Substitutions in a nanobody designed against glycine cleavage system H protein

Target, the H protein from Cellvibrionales: MSNVKYTESHEWFSVDGDEVTVGITDFAQSQLGDVVFVELPEEGAELAAGDEVAVIESVKAAGDISLPFAATVVAINGALPDDPELVNSDPMGEGWFMRVRPQNPADLDQLLSADAYTALIDGE

Starting nanobody: EVQLVESGGRLVRTGGSLRLSCAASGYTFSTSGMGWFRQAPGKEREVVAAISSGGSRTWYADSVKGRFTISRDNAKNTVYLQMNSLKPEDTAVYYCARSLFNQASPVSADLYNYWGQGTQVTVSS

Predicted structure:
Amino acid sequence: MSNVKYTESHEWFSVDGDEVTVGITDFAQSQLGDVVFVELPEEGAELAAGDEVAVIESVKAAGDISLPFAATVVAINGALPDDPELVNSDPMGEGWFMRVRPQNPADLDQLLSADAYTALIDGE
Amino acid sequence: EVQLVESGGRLVRTGGSLRLSCAASGYTFSTSGMGWFRQAPGKEREVVAAISSGGSRTWYADSVKGRFTISRDNAKNTVYLQMNSLKPEDTAVYYCARSLFNQASPVSADLYNYWGQGTQVTVSS
Repeated sequence: MSNVKYTESHEWFSVDGDEVTVGITDFAQSQLGDVVFVELPEEGAELAAGDEVAVIESVKAAGDISLPFAATVVAINGALPDDPELVNSDPMGEGWFMRVRPQNPADLDQLLSADAYTALIDGE
Repeated sequence: EVQLVESGGRLVRTGGSLRLSCAASGYTFSTSGMGWFRQAPGKEREVVAAISSGGSRTWYADSVKGRFTISRDNAKNTVYLQMNSLKPEDTAVYYCARSLFNQASPVSADLYNYWGQGTQVTVSS
């Protein structure tokens, strides 16, 4: 069953069974402006908590996606390197970055609920 | 609540070195990029350096490139600015700032939403 959780750095995490799809929120893409470059990890990569796992560059900034939990990359969105503007046009859909399998599913409990995330961005 | 506390600013001689520290609390430090800004008397605040959330990407203003190094220790919730070969024009109040995102390239101050109180660096001739 799918549900969406968030981080303070504006990543979204859509949970479906033992897999989690990761991207950046509509708030994040609106603040970053036009995304011009995305670099994704290799499928099969084993990621430690806090690793900088993907690069995103916009006209305003360059930054990283970090996961607050350890996971294995099971899929990447191969369209993003060729068409990074998908991050702007459909951030919560076709603009997804990667799918991962957390090493410890209980680590997902540290993520923000939708209500907590809404409160966060209202204070920004 | 987010708090950023700078320390280490003081008077140094031209050519000297100084390391600034910024202690962060009230949020998950490892999820945000950080930056150092400075403001000299009568000048606008300007970005000096920026670092991504994991520390793998850094950015420097041309005026400090090769002399200043930004770094972070996510285990200690601290960001640093190592300043070498200091010049009188580096005299300013230095501020650390938390980015909305994991950013480390040329940045608008608009992307930084929390700021410290600042620490004074004075470089004497």

The site on the target included a helix bearing Phe27, Ala28, Gln31 and Leu32, the segment from Glu8 to His10, and a stretch running from Lys60 into a strand through Ala61, Ala62, Gly63 and Asp64. Its Glu52 and Glu124 added negative charge. Residues are numbered sequentially along each chain, without an antibody scheme. Every structure and every effect on binding described here was computed rather than measured.

The first mutant had tyrosine in place of Phe101 in the nanobody's CDR3, and there was reason to expect weaker binding than with the parent sequence, meaning the best design so far. Neither version could be placed reliably on the target, so no contact explained the result. Phe101 stayed.

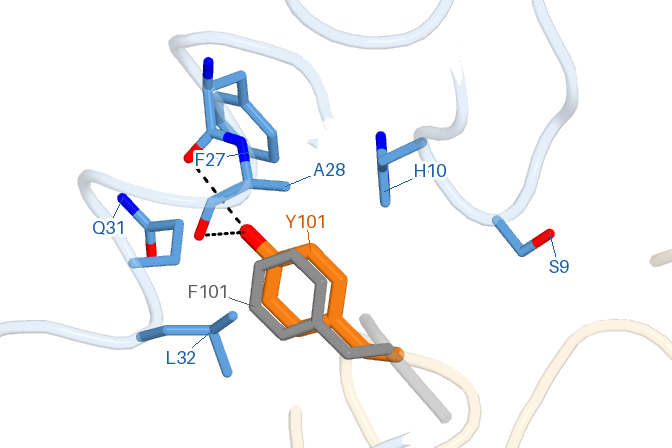
Tyrosine (orange) in place of Phe101 (gray), with target residues including His10, Ala28 and Leu32 in blue. The close-ups each come from a single predicted structure, whose polar contacts are dashed; a bond that most other predictions lack is treated as absent in the text.

With lysine in place of Thr28 in CDR1 and serine in place of Phe101, affinity was predicted to be lower. The binding geometry remained uncertain, and the added charge could not be judged apart from the lost ring. Both substitutions were dropped.

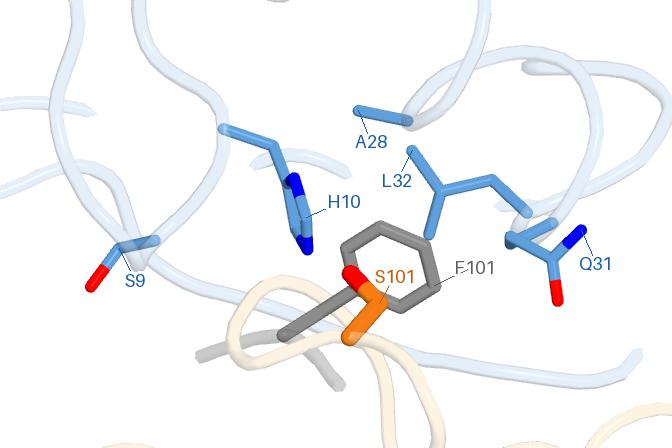
Serine in place of Phe101, with target His10, Ala28, Gln31 and Leu32.

Methionine in place of Leu100 in CDR3 was computed to be about equivalent to the parent sequence. Exchanging one flexible hydrophobic side chain for another left the nanobody without a clear placement, and Leu100 was retained.

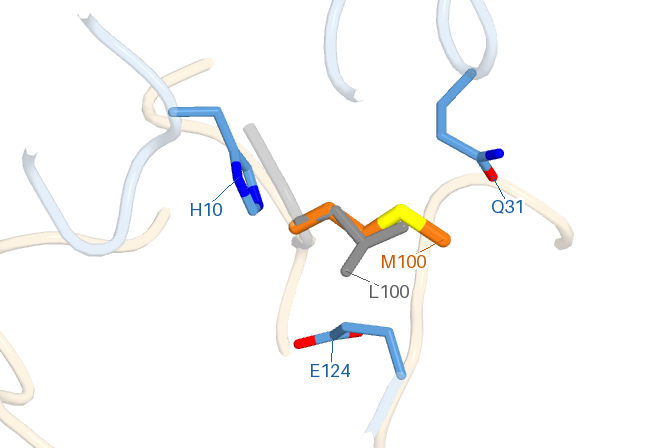
Methionine in place of Leu100, with target His10, Gln31 and Glu124.

Predicted affinity with lysine in place of Arg98, at the base of CDR3, stood roughly level with that of the parent sequence. The lysine preserved the positive charge but found no consistent partner on the target, and it was not adopted.

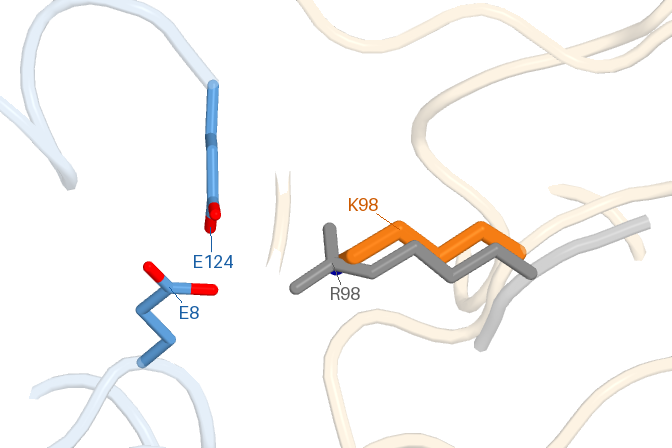
Lysine in place of Arg98, with target Glu8 and Glu124.

Asparagine in place of Ser52 in CDR2 gave reason to expect stronger binding. The nanobody now took a defined position, with Asn52 hydrogen-bonded to target Asp64. An amide reaches farther than a serine hydroxyl, which may have let it anchor CDR2 to the carboxylate. This mutant became the parent sequence.

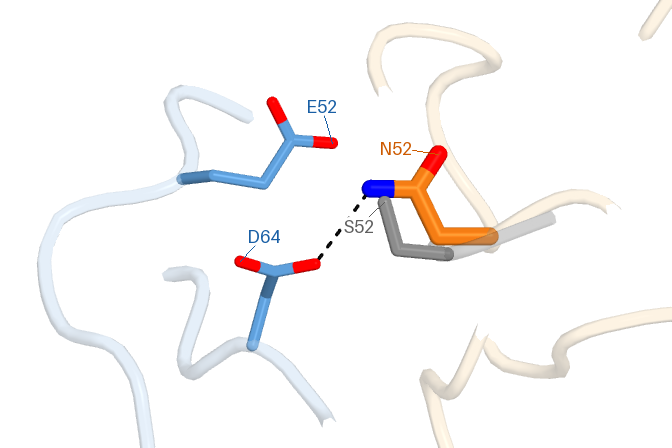
Asparagine in place of Ser52, with target Glu52 and Asp64.

Once glycine was in place of Arg98, modelled affinity was far lower. The arginine had only grazed target Glu124, yet without it the nanobody could no longer be placed reliably. Since lysine had been tolerated, a long, positive side chain may have supported the base of CDR3, which glycine would leave too flexible. Arg98 stayed.

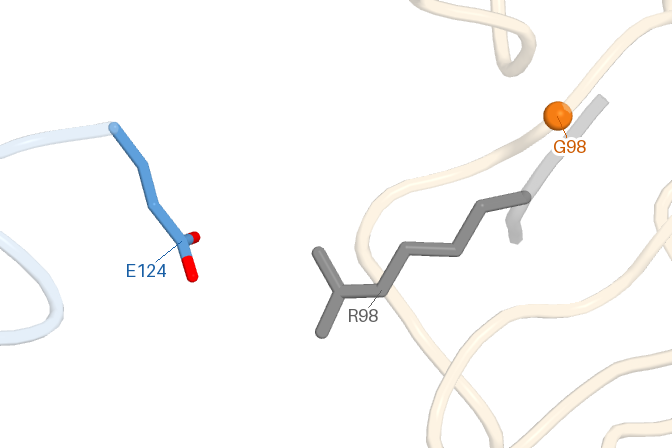
Glycine in place of Arg98, with target Glu124.

The mutant with serine in place of Gly54 in CDR2 and phenylalanine in place of Leu100 was predicted to bind better than the parent sequence. Gly54 had reached target Glu52 through its backbone, whereas serine could also offer a hydroxyl for hydrogen bonding. Leu100 had rested only against target Gln31, while Phe100 lay against His10, Phe27, Ala28, Gln31 and Leu32 and made a backbone hydrogen bond to His10. Farther along CDR3, Val107 met target Ala61 and Ser108 paired its backbone with that of target Lys60. The broad ring probably filled the space beside the helix better, though this mutant did not separate the two substitutions. Both were carried forward.

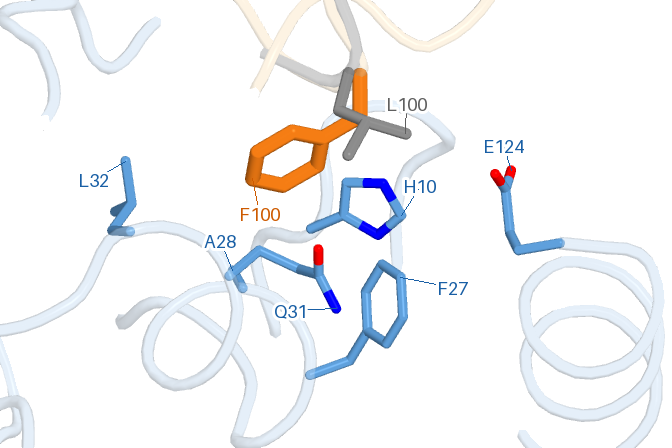
Phenylalanine in place of Leu100, with target His10, Phe27, Ala28, Gln31 and Leu32.

The next mutant combined glutamate in place of Ser56, methionine in place of Phe101, lysine in place of Asn102 and glutamate in place of Ser108. Its predicted affinity stood far below that of the parent sequence. In CDR2, Ser56 had hydrogen-bonded to target Glu52. In CDR3, Phe101 had touched target Leu32, Ala61 and Gly63, while Asn102 and Ser108 had paired with the target backbone at Asp64 and Lys60. The mutant had no dependable placement. Repulsion between the new Glu56 and target Glu52 was one plausible cause, but no single substitution could be blamed, and all were discarded.

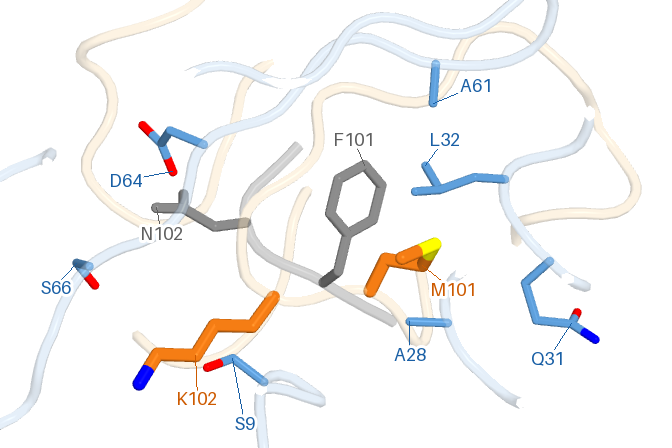
Methionine in place of Phe101 and lysine in place of Asn102, with target Leu32, Ala61 and Asp64.

With asparagine in place of Phe100, there was reason to expect weaker binding. The backbone hydrogen bond to target His10 survived, but the packing at position 100 disappeared. Nanobody Phe101 picked up target His10, Ala28 and Gln31 while leaving Gly63, and nanobody Val107 lost target Ala61. A small polar amide apparently could not cover this largely hydrophobic patch, even with help from the neighbouring ring. Phe100 was retained.

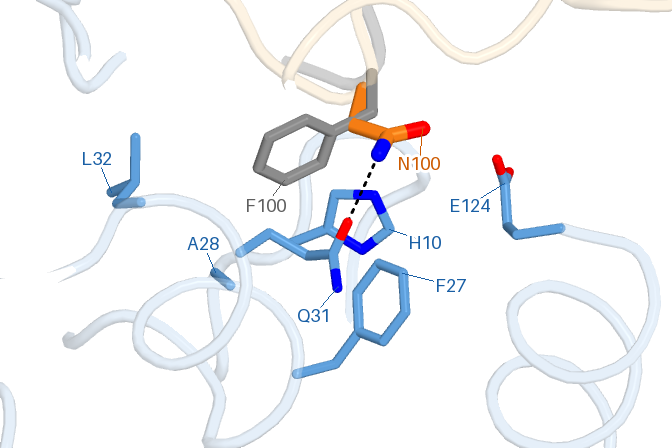
Asparagine in place of Phe100, with target His10, Phe27, Gln31 and Leu32.

Once tyrosine was in place of Ala104 in CDR3, computed affinity was higher. Both residues made a backbone-to-backbone hydrogen bond with target Ala62, but tyrosine also lay across Ala62, Gly63 and Asp64. Alanine and glycine leave a strand's surface flat and exposed, which likely suited an aromatic ring. Tyr104 joined the parent sequence.

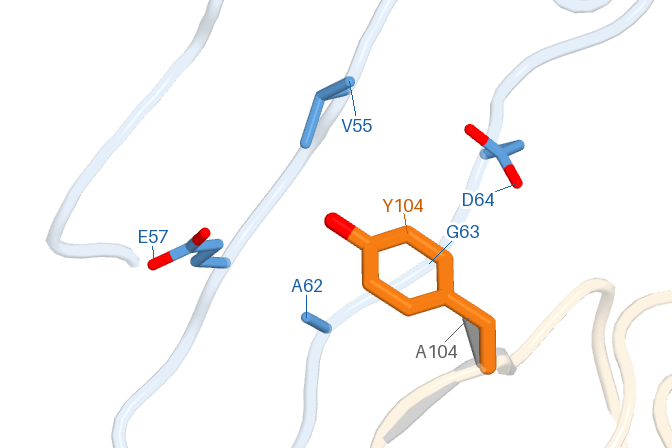
Tyrosine in place of Ala104, with target Ala62, Gly63 and Asp64.

Methionine in place of Tyr104, set against that parent sequence, was predicted to bind less well. Like alanine, it kept the backbone bond to target Ala62 without covering the strand, and nanobody Leu111 also lost touch with target Gln31. This suggested that hydrophobic bulk alone could not replace the flat ring, and Tyr104 stayed.

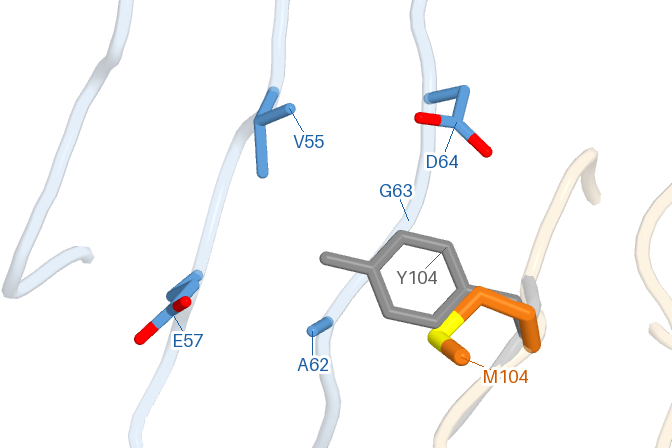
Methionine in place of Tyr104, with target Ala62, Gly63 and Asp64.

Another mutant carried phenylalanine in place of Ser32, methionine in place of Phe101, leucine in place of Gln103 and glutamate in place of Ala109. Its modelled affinity stood above that of the parent sequence. In CDR1, Phe32 reached target Glu8 and Ser9, where serine had made no lasting contact. In CDR3, Met101 kept the contact with target Leu32 and traded Ala61 and Gly63 for Ala28. Leu103 sat against target Ala61 as glutamine had, and position 109 still had no regular partner. Nanobody Asp110 gained a salt bridge to target Lys60, while Phe100 lost its backbone bond to target His10. The added CDR1 surface may have helped, but no substitution was tested alone. All four were carried forward.

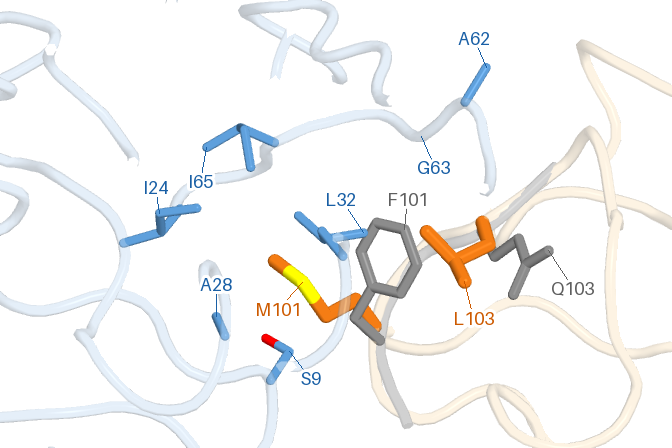
Methionine in place of Phe101 and leucine in place of Gln103, with target Ala28, Leu32, Ala62 and Gly63.

Asparagine in place of Phe32, together with arginine in place of Asn102, gave reason to expect much weaker binding. Asn32 gave up the packing against target Glu8 and Ser9. Arg102 kept the contacts with target Asp64 and added a hydrogen bond to Ser9, contact with Ser66 and a salt bridge to Glu11, while nanobody Phe100 regained its bond to target His10. In CDR2, however, Arg57 moved its salt bridge from target Asp64 to Glu52, and Ser54 lost a hydrogen bond to that glutamate. The missing ring, the disturbed CDR2 or both may have outweighed the new polar contacts. Neither substitution was kept.

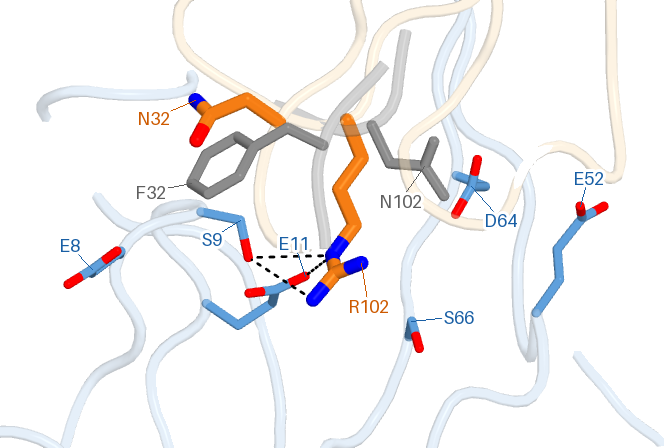
Arginine in place of Asn102 and asparagine in place of Phe32, with target Glu8, Ser9, Glu11 and Asp64.

With leucine in place of Phe100 and phenylalanine in place of Met101, predicted affinity was far lower. Leu100 touched only target Gln31. Phe101 spread over target His10, Ala28, Gln31 and Leu32, and nanobody Arg98 gained a salt bridge to target Glu124, but these did not compensate. The earlier asparagine mutant at position 100 pointed to the lost ring as a likely contributor, although the change at 101 may also have mattered. Both were dropped.

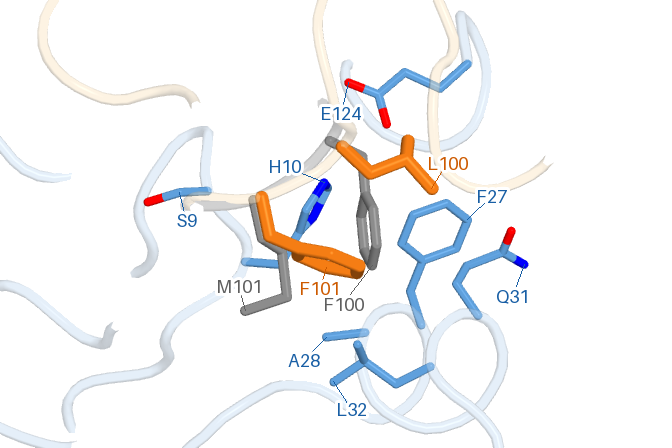
Leucine in place of Phe100 and phenylalanine in place of Met101, with target His10, Phe27, Gln31 and Leu32.

Aspartate in place of Asn113, near the end of CDR3, was computed to be about equivalent to the parent sequence. Asparagine had only brushed target Glu124, and aspartate brought a like charge near it at no evident cost, perhaps because water screened this edge of the interface. Asn113 stayed.

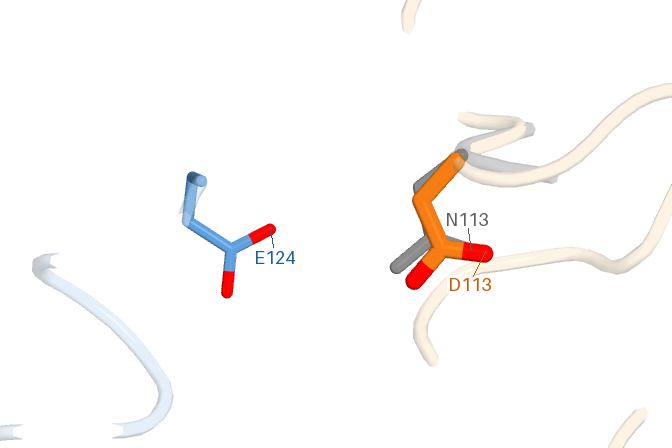
Aspartate in place of Asn113, with target Glu124.

The best design overall carried Phe32, Asn52, Ser54, Phe100, Met101, Leu103, Tyr104 and Glu109, and was predicted to bind far better than the starting nanobody.

Final nanobody: EVQLVESGGRLVRTGGSLRLSCAASGYTFSTFGMGWFRQAPGKEREVVAAINSSGSRTWYADSVKGRFTISRDNAKNTVYLQMNSLKPEDTAVYYCARSFMNLYSPVSEDLYNYWGQGTQVTVSS

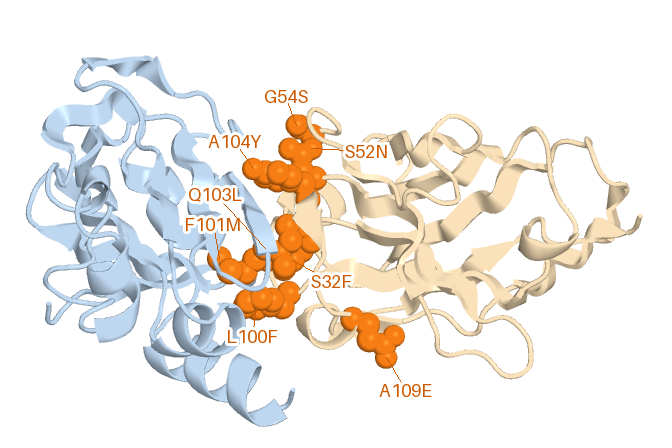
The final complex, with the target pale blue, the nanobody pale orange and the side chains that differ from the start as orange spheres.

The predictions favored a binder led by CDR3, with one aromatic ring at position 100 against target His10 and the helix, and another at 104 over the flat strand. CDR3 also paired its backbone with the target's, through Asn102 to Asp64, Tyr104 and Ser105 to Ala62, and Val107 to Lys60, a lysine that nanobody Asp110 and Leu111 met as well. In CDR2 they favored hydrogen-bond donors and positive charge, with Asn52 and Arg57 facing target Asp64 and Ser54 facing target Glu52. Hydrophobic side chains at nanobody positions 32, 101 and 103 were favored too, though, like Ser54, only as parts of combined changes. The predictions argued against glycine at 98, against giving up the ring at 100 or 104 and, less certainly, against an acid at 56 or a long basic side chain at 102.